# Mutating a nanobody against a Phage-Barnase-EndoU-ColicinE5/D-RelE like nuclease 3 domain-containing protein

A leucine on a loop of the target is the landmark of this site, met by both CDR1 and CDR3 of the starting nanobody. To one side, a helix presents histidine, methionine and arginine; to the other, strands offer a patch of aliphatic side chains. The target is a Phage-Barnase-EndoU-ColicinE5/D-RelE like nuclease 3 domain-containing protein, possibly just one domain of it, and the binder is a 113-residue VHH.

Target sequence: MGSGYNGYMHTKGANERFKPKKLMNELRNSGVKYTEKDVVLVTKNYNGKLLWLEKGNELSGLEHIEMRHRNDFDANTNIQDLLMKILASKPLKHFSRKKGKELADIYLYKVNSKLYLVAYGDNGYIVSFYPYGEGGNYV

Starting nanobody: QVQLQESGGGLVQAGGSLRLSCAASGNISLDPNVGWYRQAPGKEREFVAAIFLFDDTKYADSVKGRFTISRDNAKNTVYLQMNSLKPEDTAVYYCASAFRGYWGQGTQVTVSS

Predicted structure:
């Protein structure tokens, strides 16, 4: 905690890094369907597109990532922090899941000599995130 | 926007089988992760089965070996094949996608003794 911050406010705003007020306001004004109490990250990708992650469930979001992919990350990795950093970089590849209009596409990233996949939709909802390798082909 | 429509429910005797279908409205493909949930009267909605990218699957322990989830991307449809049905499988079954779609009205499955 730095000088000049209220410790109680920083605890409540522990998500200022992950849920800055300006980006949350953009999300509220965007017209997308989301559950505000469940938002755990809002960020912009390298192109300025607003993206967000929710606590989620078995199919998407942080719970899905933890359930299916936690062991693909180093034990001390903060998934939200890494995801925010990955999304700020330019993706190496964009994979379209072809059959008519796709709701989510897969984006491949290379950061610090590691490969990562992020799946997110046209509306900016983040479905999944994991390190990519020969043994990690799930979403 | 995208709406999911469940069908295939009904009344069946214990030991019987049903196949549920989930179709998406419009011209949008189903997302990479689709699943089924169910809710019996007076109980919370519970997870049943999911299908993920590359057709990887996950099942609730209570349905493993009896239920099979699959998808037909050409028809934009996900199926839940339910075999060896038990009275405890009686519930309204809901299809859900990875995106924040709404839950439709569901389809009733009733398994009689």
């Amino acid at each position: 905690m730095g000088s000049g911050y209220n410790g109680y406010m920083h605890t409540k705003g522990a998500n200022e890094r992950f849920k800055p007020k300006k980006l949350m306001n953009e999300l509220r004004n965007s017209g997308v369907k989301y559950t505000e109490k469940d938002v755990v990250l809002v960020t912009k990708n390298y192109n300025g597109k607003l993206l967000w992650l929710e606590k989620g469930n078995e199919l998407s979001g942080l719970e899905h990532i933890e359930m299916r992919h936690r062991n693909d990350f180093d034990a001390n990795t903060n998934i939200q922090d890494l995801l925010m950093k990955i999304l700020a970089s330019k993706p190496l590849k964009h994979f379209s899941r072809k059959k008519g209009k796709e709701l989510a596409d897969i984006y491949l990233y290379k950061v610090n000599s590691k490969l990562y996949l992020v799946a997110y939709g046209d509306n900016g909802y983040i479905v999944s995130f994991y390190p990519y390798g020969e043994g990690g082909n799930y979403v | 926007q995208v709406q999911l429509q469940e069908s295939g429910g009904g009344l069946v005797q214990a030991g019987g089988s049903l196949r549920l279908s989930c179709a998406a409205s419009g011209n949008i493909s189903l997302d990479p992760n689709v699943g089924w949930y169910r809710q019996a009267p007076g109980k919370e909605r519970e997870f049943v089965a999911a299908i993920f990218l590359f057709d990887d699957t996950k099942y609730a322990d209570s349905v493993k070996g009896r239920f099979t989830i699959s998808r037909d991307n050409a028809k934009n449809t996900v199926y839940l094949q339910m075999n060896s049905l038990k009275p405890e499988d009686t519930a309204v079954y809901y299809c859900a996608s990875a995106f924040r779609g709404y839950w439709g009205q569901g389809t009733q499955v009733t398994v009689s003794s």

All structures and binding effects here are computed, not measured. Numbering runs sequentially along each chain rather than by an antibody scheme, and every mutation is in the binder.

1. Scoring of A98L in CDR3 places its predicted binding far below the starting design, our first running best. The alanine rests against target L59 and V127, with its backbone hydrogen-bonded to target S60. With leucine, no reliable bound arrangement emerges. I infer that the backbone lies too close to the target here to leave room for the larger side chain, and A98 stays.

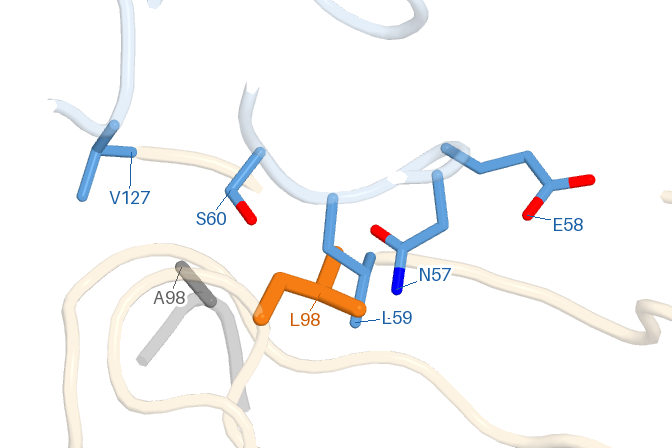
A98L laid onto the earlier design's pose, with the old side chain gray, the new one orange, and target residues including L59, S60 and V127 blue. Here and below, any dashes link polar atoms that lie close in one sampled model; only those that persist from model to model count as bonds in the text.

2. Computationally, the binder carrying F99G in CDR3 binds comparably to the running best. The phenylalanine covers target A104, G121 and V127, whereas glycine makes no lasting contact. Losing a whole ring at no clear cost suggests that this packing contributes less than its appearance implies. With nothing gained, F99 is retained.

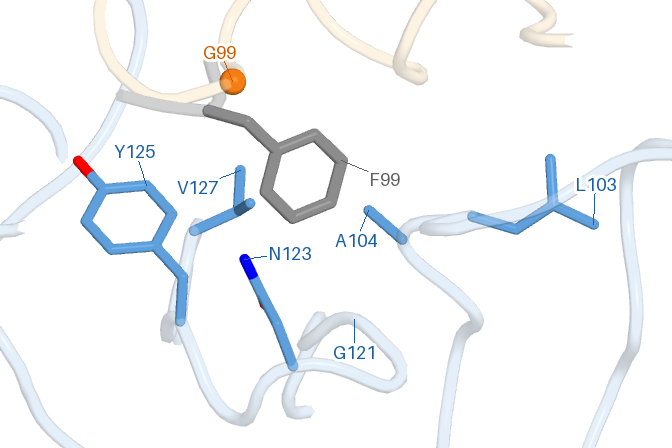
F99G beside target A104, G121 and V127.

3. F52N in CDR2 is flagged as probably far looser than the running best. The ring lies against H64 and R68 on the target helix, and the asparagine variant cannot be placed with confidence. An aromatic face suits both imidazole and guanidinium groups, and a small amide presumably cannot replace that surface. F52 stays.

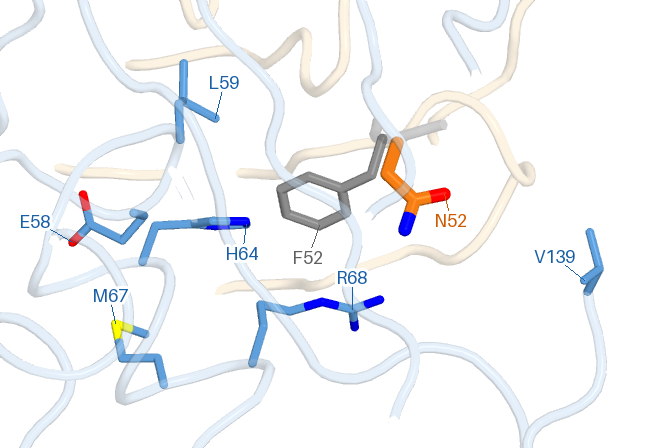
F52N with target H64, M67 and R68.

4. D56L in CDR2 ranks below the running best in predicted binding. The aspartate forms a salt bridge with target R68, while leucine only grazes target R68 and N137. Elsewhere, binder F99 and Y102 pick up target E102, and binder A98 loses target V127. The missing charge pair is the likeliest cause, and the mutation is dropped.

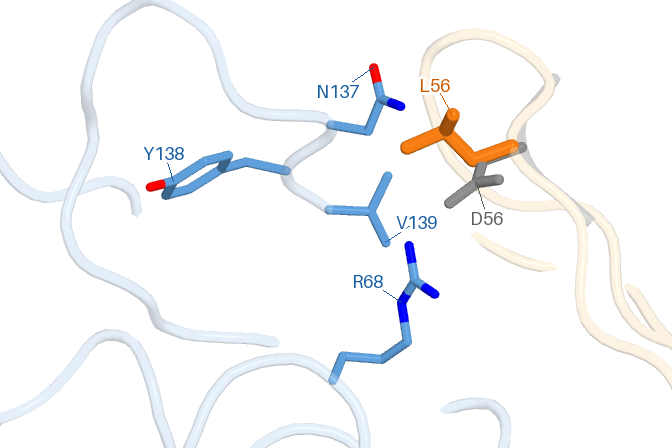
D56L near target R68 and N137.

5. In the calculations, the binder carrying F52Q compares very unfavorably with the running best. The ring's packing on target H64 and R68 gives way to a complex too uncertain to interpret. Glutamine reaches further than asparagine, so extra length apparently does not rescue an amide here. Phenylalanine remains.

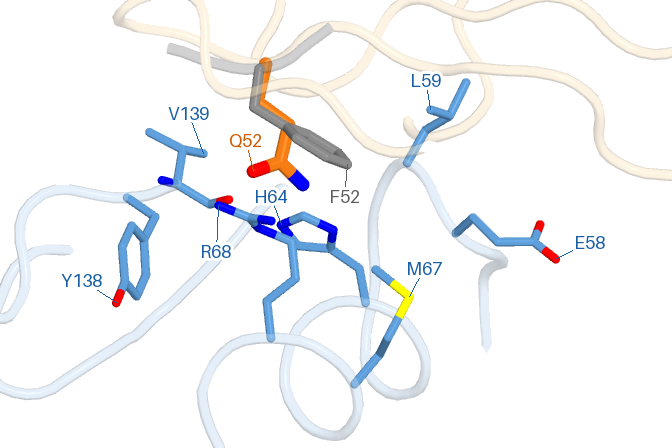
F52Q laid onto the earlier design's pose, with target H64, M67 and R68.

6. F99I is predicted to be indistinguishable from the running best. Isoleucine keeps the contact with target A104 and trades target G121 and V127 for L103, while binder D31 gains a salt bridge to target R97. Together with the glycine variant, this suggests a tolerant position. The mutation is not carried forward.

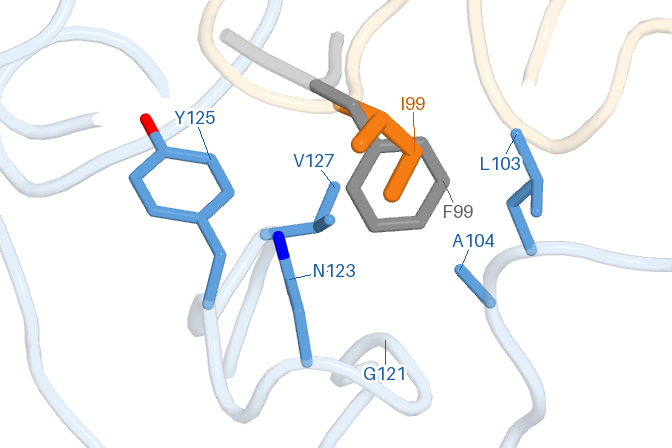
F99I among target L103, A104, G121 and V127.

7. Scoring of F52L puts its expected binding far below the running best. Leucine preserves the hydrophobic character of the ring that meets target H64 and R68, yet yields no dependable pose. Greasiness alone therefore seems insufficient, and the helix probably needs the broad, flat face of the ring. F52 is kept.

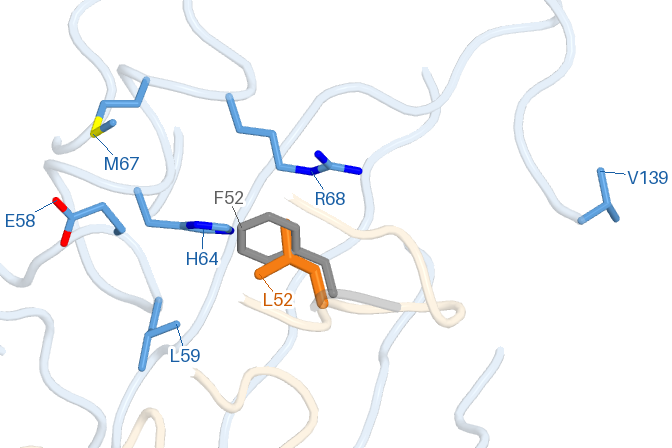
F52L facing target H64, M67 and R68.

8. Computationally, the binder carrying G35I in CDR1 binds much less well than the running best. The glycine only brushes target L59, and with isoleucine the binder finds no convincing placement. A branched side chain may crowd the target loop or disturb the nanobody's own packing; I cannot tell which. G35 stays.

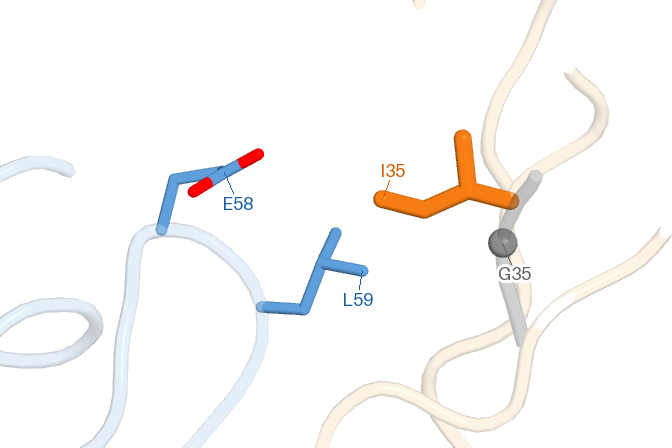
G35I next to target E58 and L59.

9. The prediction flags N33E in CDR1 as probably much looser than the running best. Asparagine both leans on target L59 and hydrogen-bonds to its backbone, whereas the glutamate variant has no trustworthy pose. Glutamate is longer, charged and unable to donate a hydrogen bond, any of which could spoil so close a fit. It is discarded.

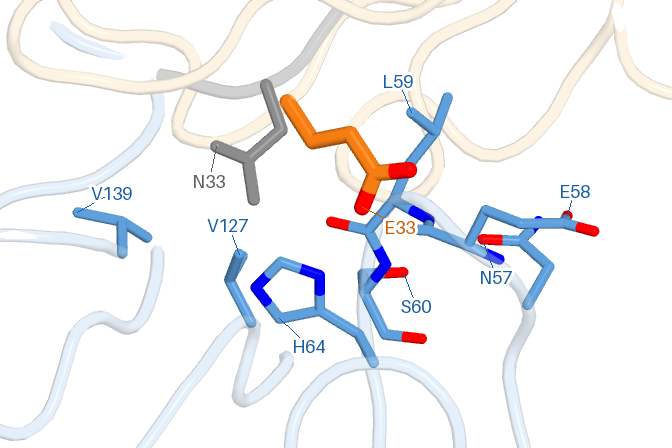
N33E laid onto the earlier design's pose, with target E58, L59 and S60.

10. F54Y in CDR2 ranks above the running best in predicted binding. Phenylalanine just skims target N137, while tyrosine settles against target Y138. CDR1 also gains contacts: binder N27 meets target K101 and makes a main-chain hydrogen bond with target E102, which binder I28 now touches. Binder L53, A98 and F99 lose target I106, V127 and G121, respectively. A hydroxyl may suit this partly polar loop, although the benefit could lie in the wider readjustment. This variant becomes the running best.

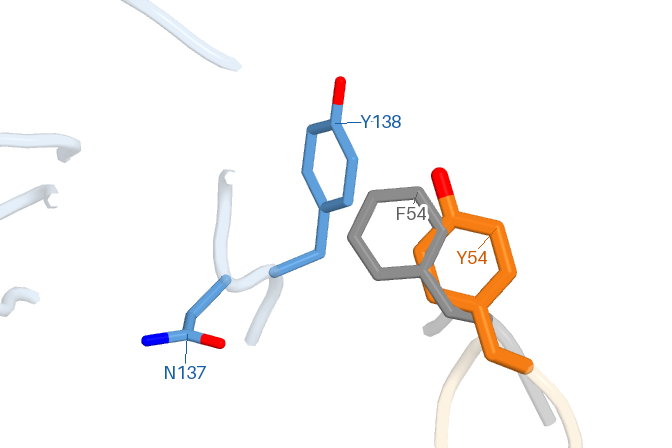
F54Y alongside target N137 and Y138.

11. As modelled, the binder carrying N33I binds far less favorably than the running best. Isoleucine could in principle pack on target L59, but its side chain cannot make asparagine's hydrogen bond to that backbone, and no well-defined complex results. With glutamate also faring poorly, the compact amide looks specifically suited to the spot. N33 is retained.

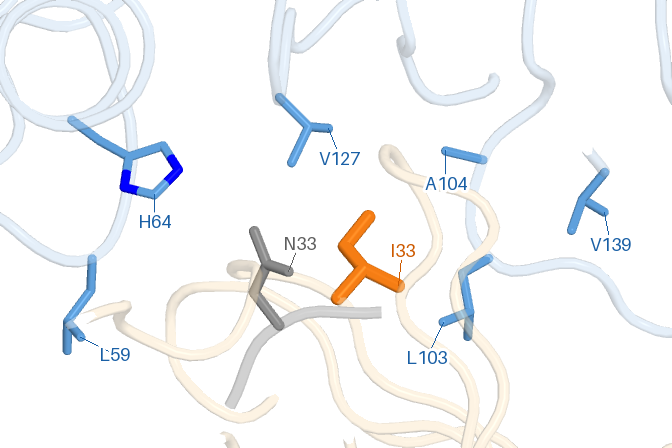
N33I with target L59, H64 and V127.

12. D56E comes out of the calculation as probably indistinguishable from the running best. Glutamate preserves the salt bridge to target R68, though binder N27 slips off target K101. The arginine seems able to accommodate either length of acid. The running best keeps D56.

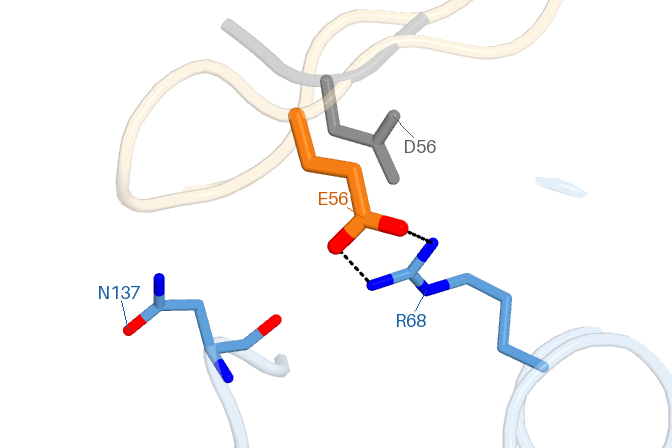
D56E near target R68 and N137.

13. Scoring of P32F in CDR1 places its predicted binding above the running best. The proline, originally against target A104, by now has only a glancing contact with target V139. Phenylalanine spreads across target R97, A104, V127 and V139, while binder N27 and I28 lose their packing on target K101 and E102. The ring probably fills a largely hydrophobic space that proline leaves open. F32 is carried forward with Y54.

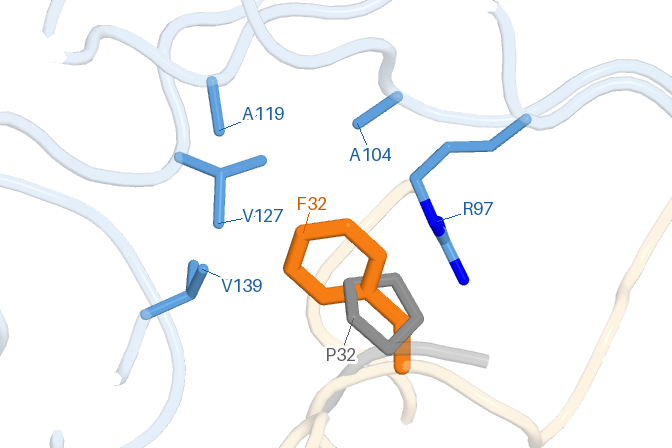
P32F among target R97, A104, V127 and V139.

14. Computationally, the binder carrying D56N binds less well than the running best. Asparagine is nearly the same shape as aspartate, but the salt bridge dwindles to faint contact with target R68 and Y138. Since glutamate is tolerated and both neutral replacements lose ground, charge appears to be what matters. D56 stays.

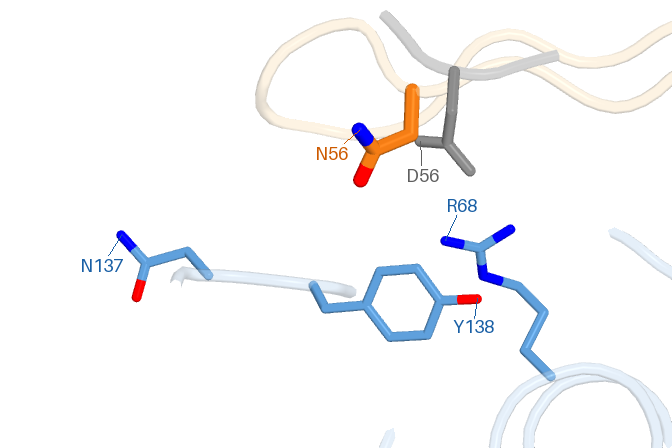
D56N with target R68, N137 and Y138.

15. K58L in CDR2 is predicted to bind about as well as the running best. Both side chains lie on target M67, and binder R100 adds a contact with target K33. Lysine is presumably using its aliphatic stem here, a job that leucine can also do. The mutation is not adopted.

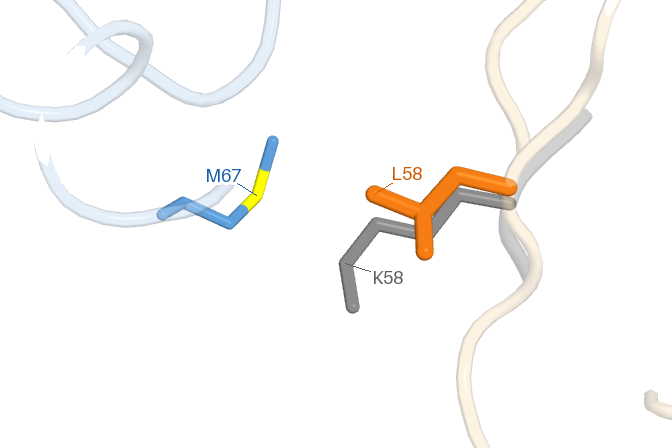
K58L beside target M67.

16. D55G in CDR2 ranks above the running best in computed binding. Neither residue holds a steady contact with the target, so local contacts do not explain the result. Binder D31 does gain a salt bridge to target K99, but from a different loop. Glycine might ease the CDR2 turn or relieve repulsion next to binder D56. G55 joins the running best.

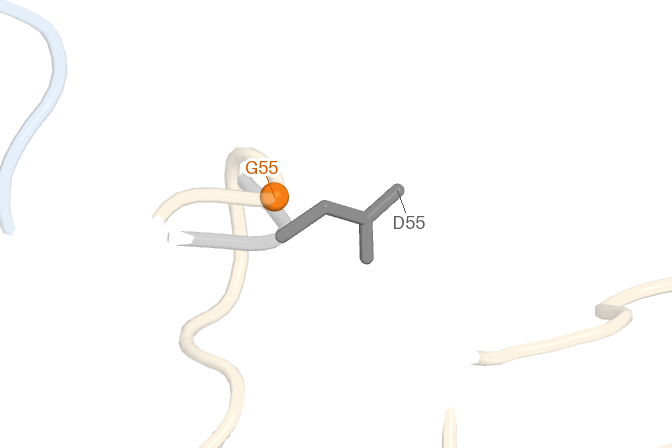
D55G, with no target residue close enough to draw.

17. In the calculations, the binder carrying S29Q in CDR1 binds comparably to the running best. Serine sits against target K99, whereas glutamine lightly touches target K98, K101 and L103. The salt bridge from binder D31 to target K99 disappears without clear cost, which makes it a doubtful explanation for the D55G gain. S29 is kept.

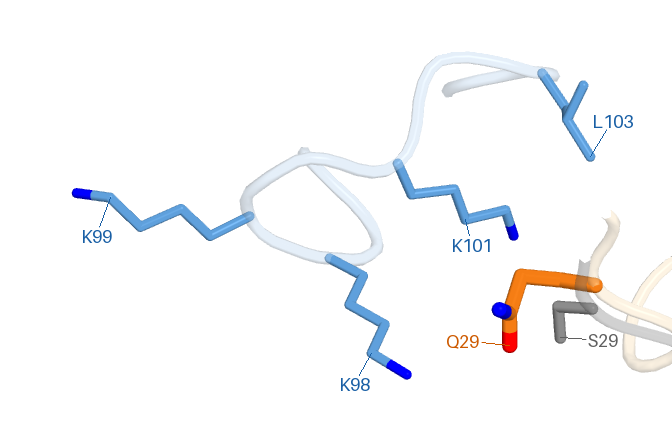
S29Q near target K98, K99, K101 and L103.

The best design overall combines P32F, F54Y and D55G. It is predicted to bind far better than the starting nanobody, with a confidently modelled interface.

Final nanobody: QVQLQESGGGLVQAGGSLRLSCAASGNISLDFNVGWYRQAPGKEREFVAAIFLYGDTKYADSVKGRFTISRDNAKNTVYLQMNSLKPEDTAVYYCASAFRGYWGQGTQVTVSS

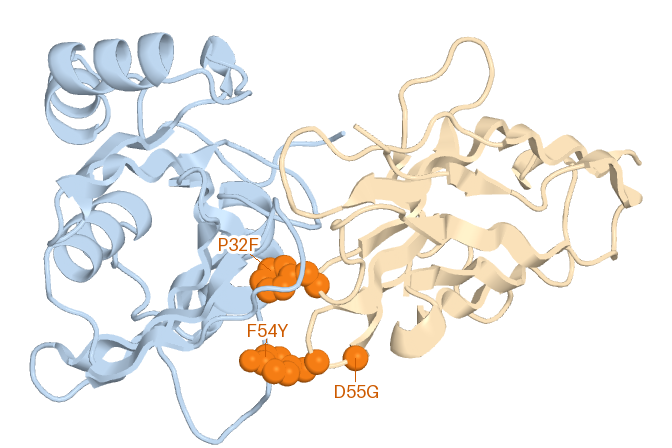
The whole final complex, with the target pale blue, the binder pale orange, and the side chains that differ from the start as orange spheres.

The predictions favor a close fit around target L59: an asparagine at binder position 33 to hydrogen-bond with its backbone, and very small residues at binder positions 35 and 98. On the target helix, they favor the aromatic ring of binder F52 against H64 and R68, with an acid of either length at binder position 56 to pair with that arginine. Gains come from binder F32 over the target's aliphatic patch, binder Y54 against target Y138 and, for less clear reasons, glycine at binder position 55.

Binder positions 29, 58 and 99 tolerate the replacements tried. Binder Y37 and F47 meet target E58, and binder R100 pairs with target E54, but their importance is untested. What the predictions argue against is added bulk at binder position 35 or 98, replacing the amide at 33, giving up the ring at 52, or neutralizing the charge at 56.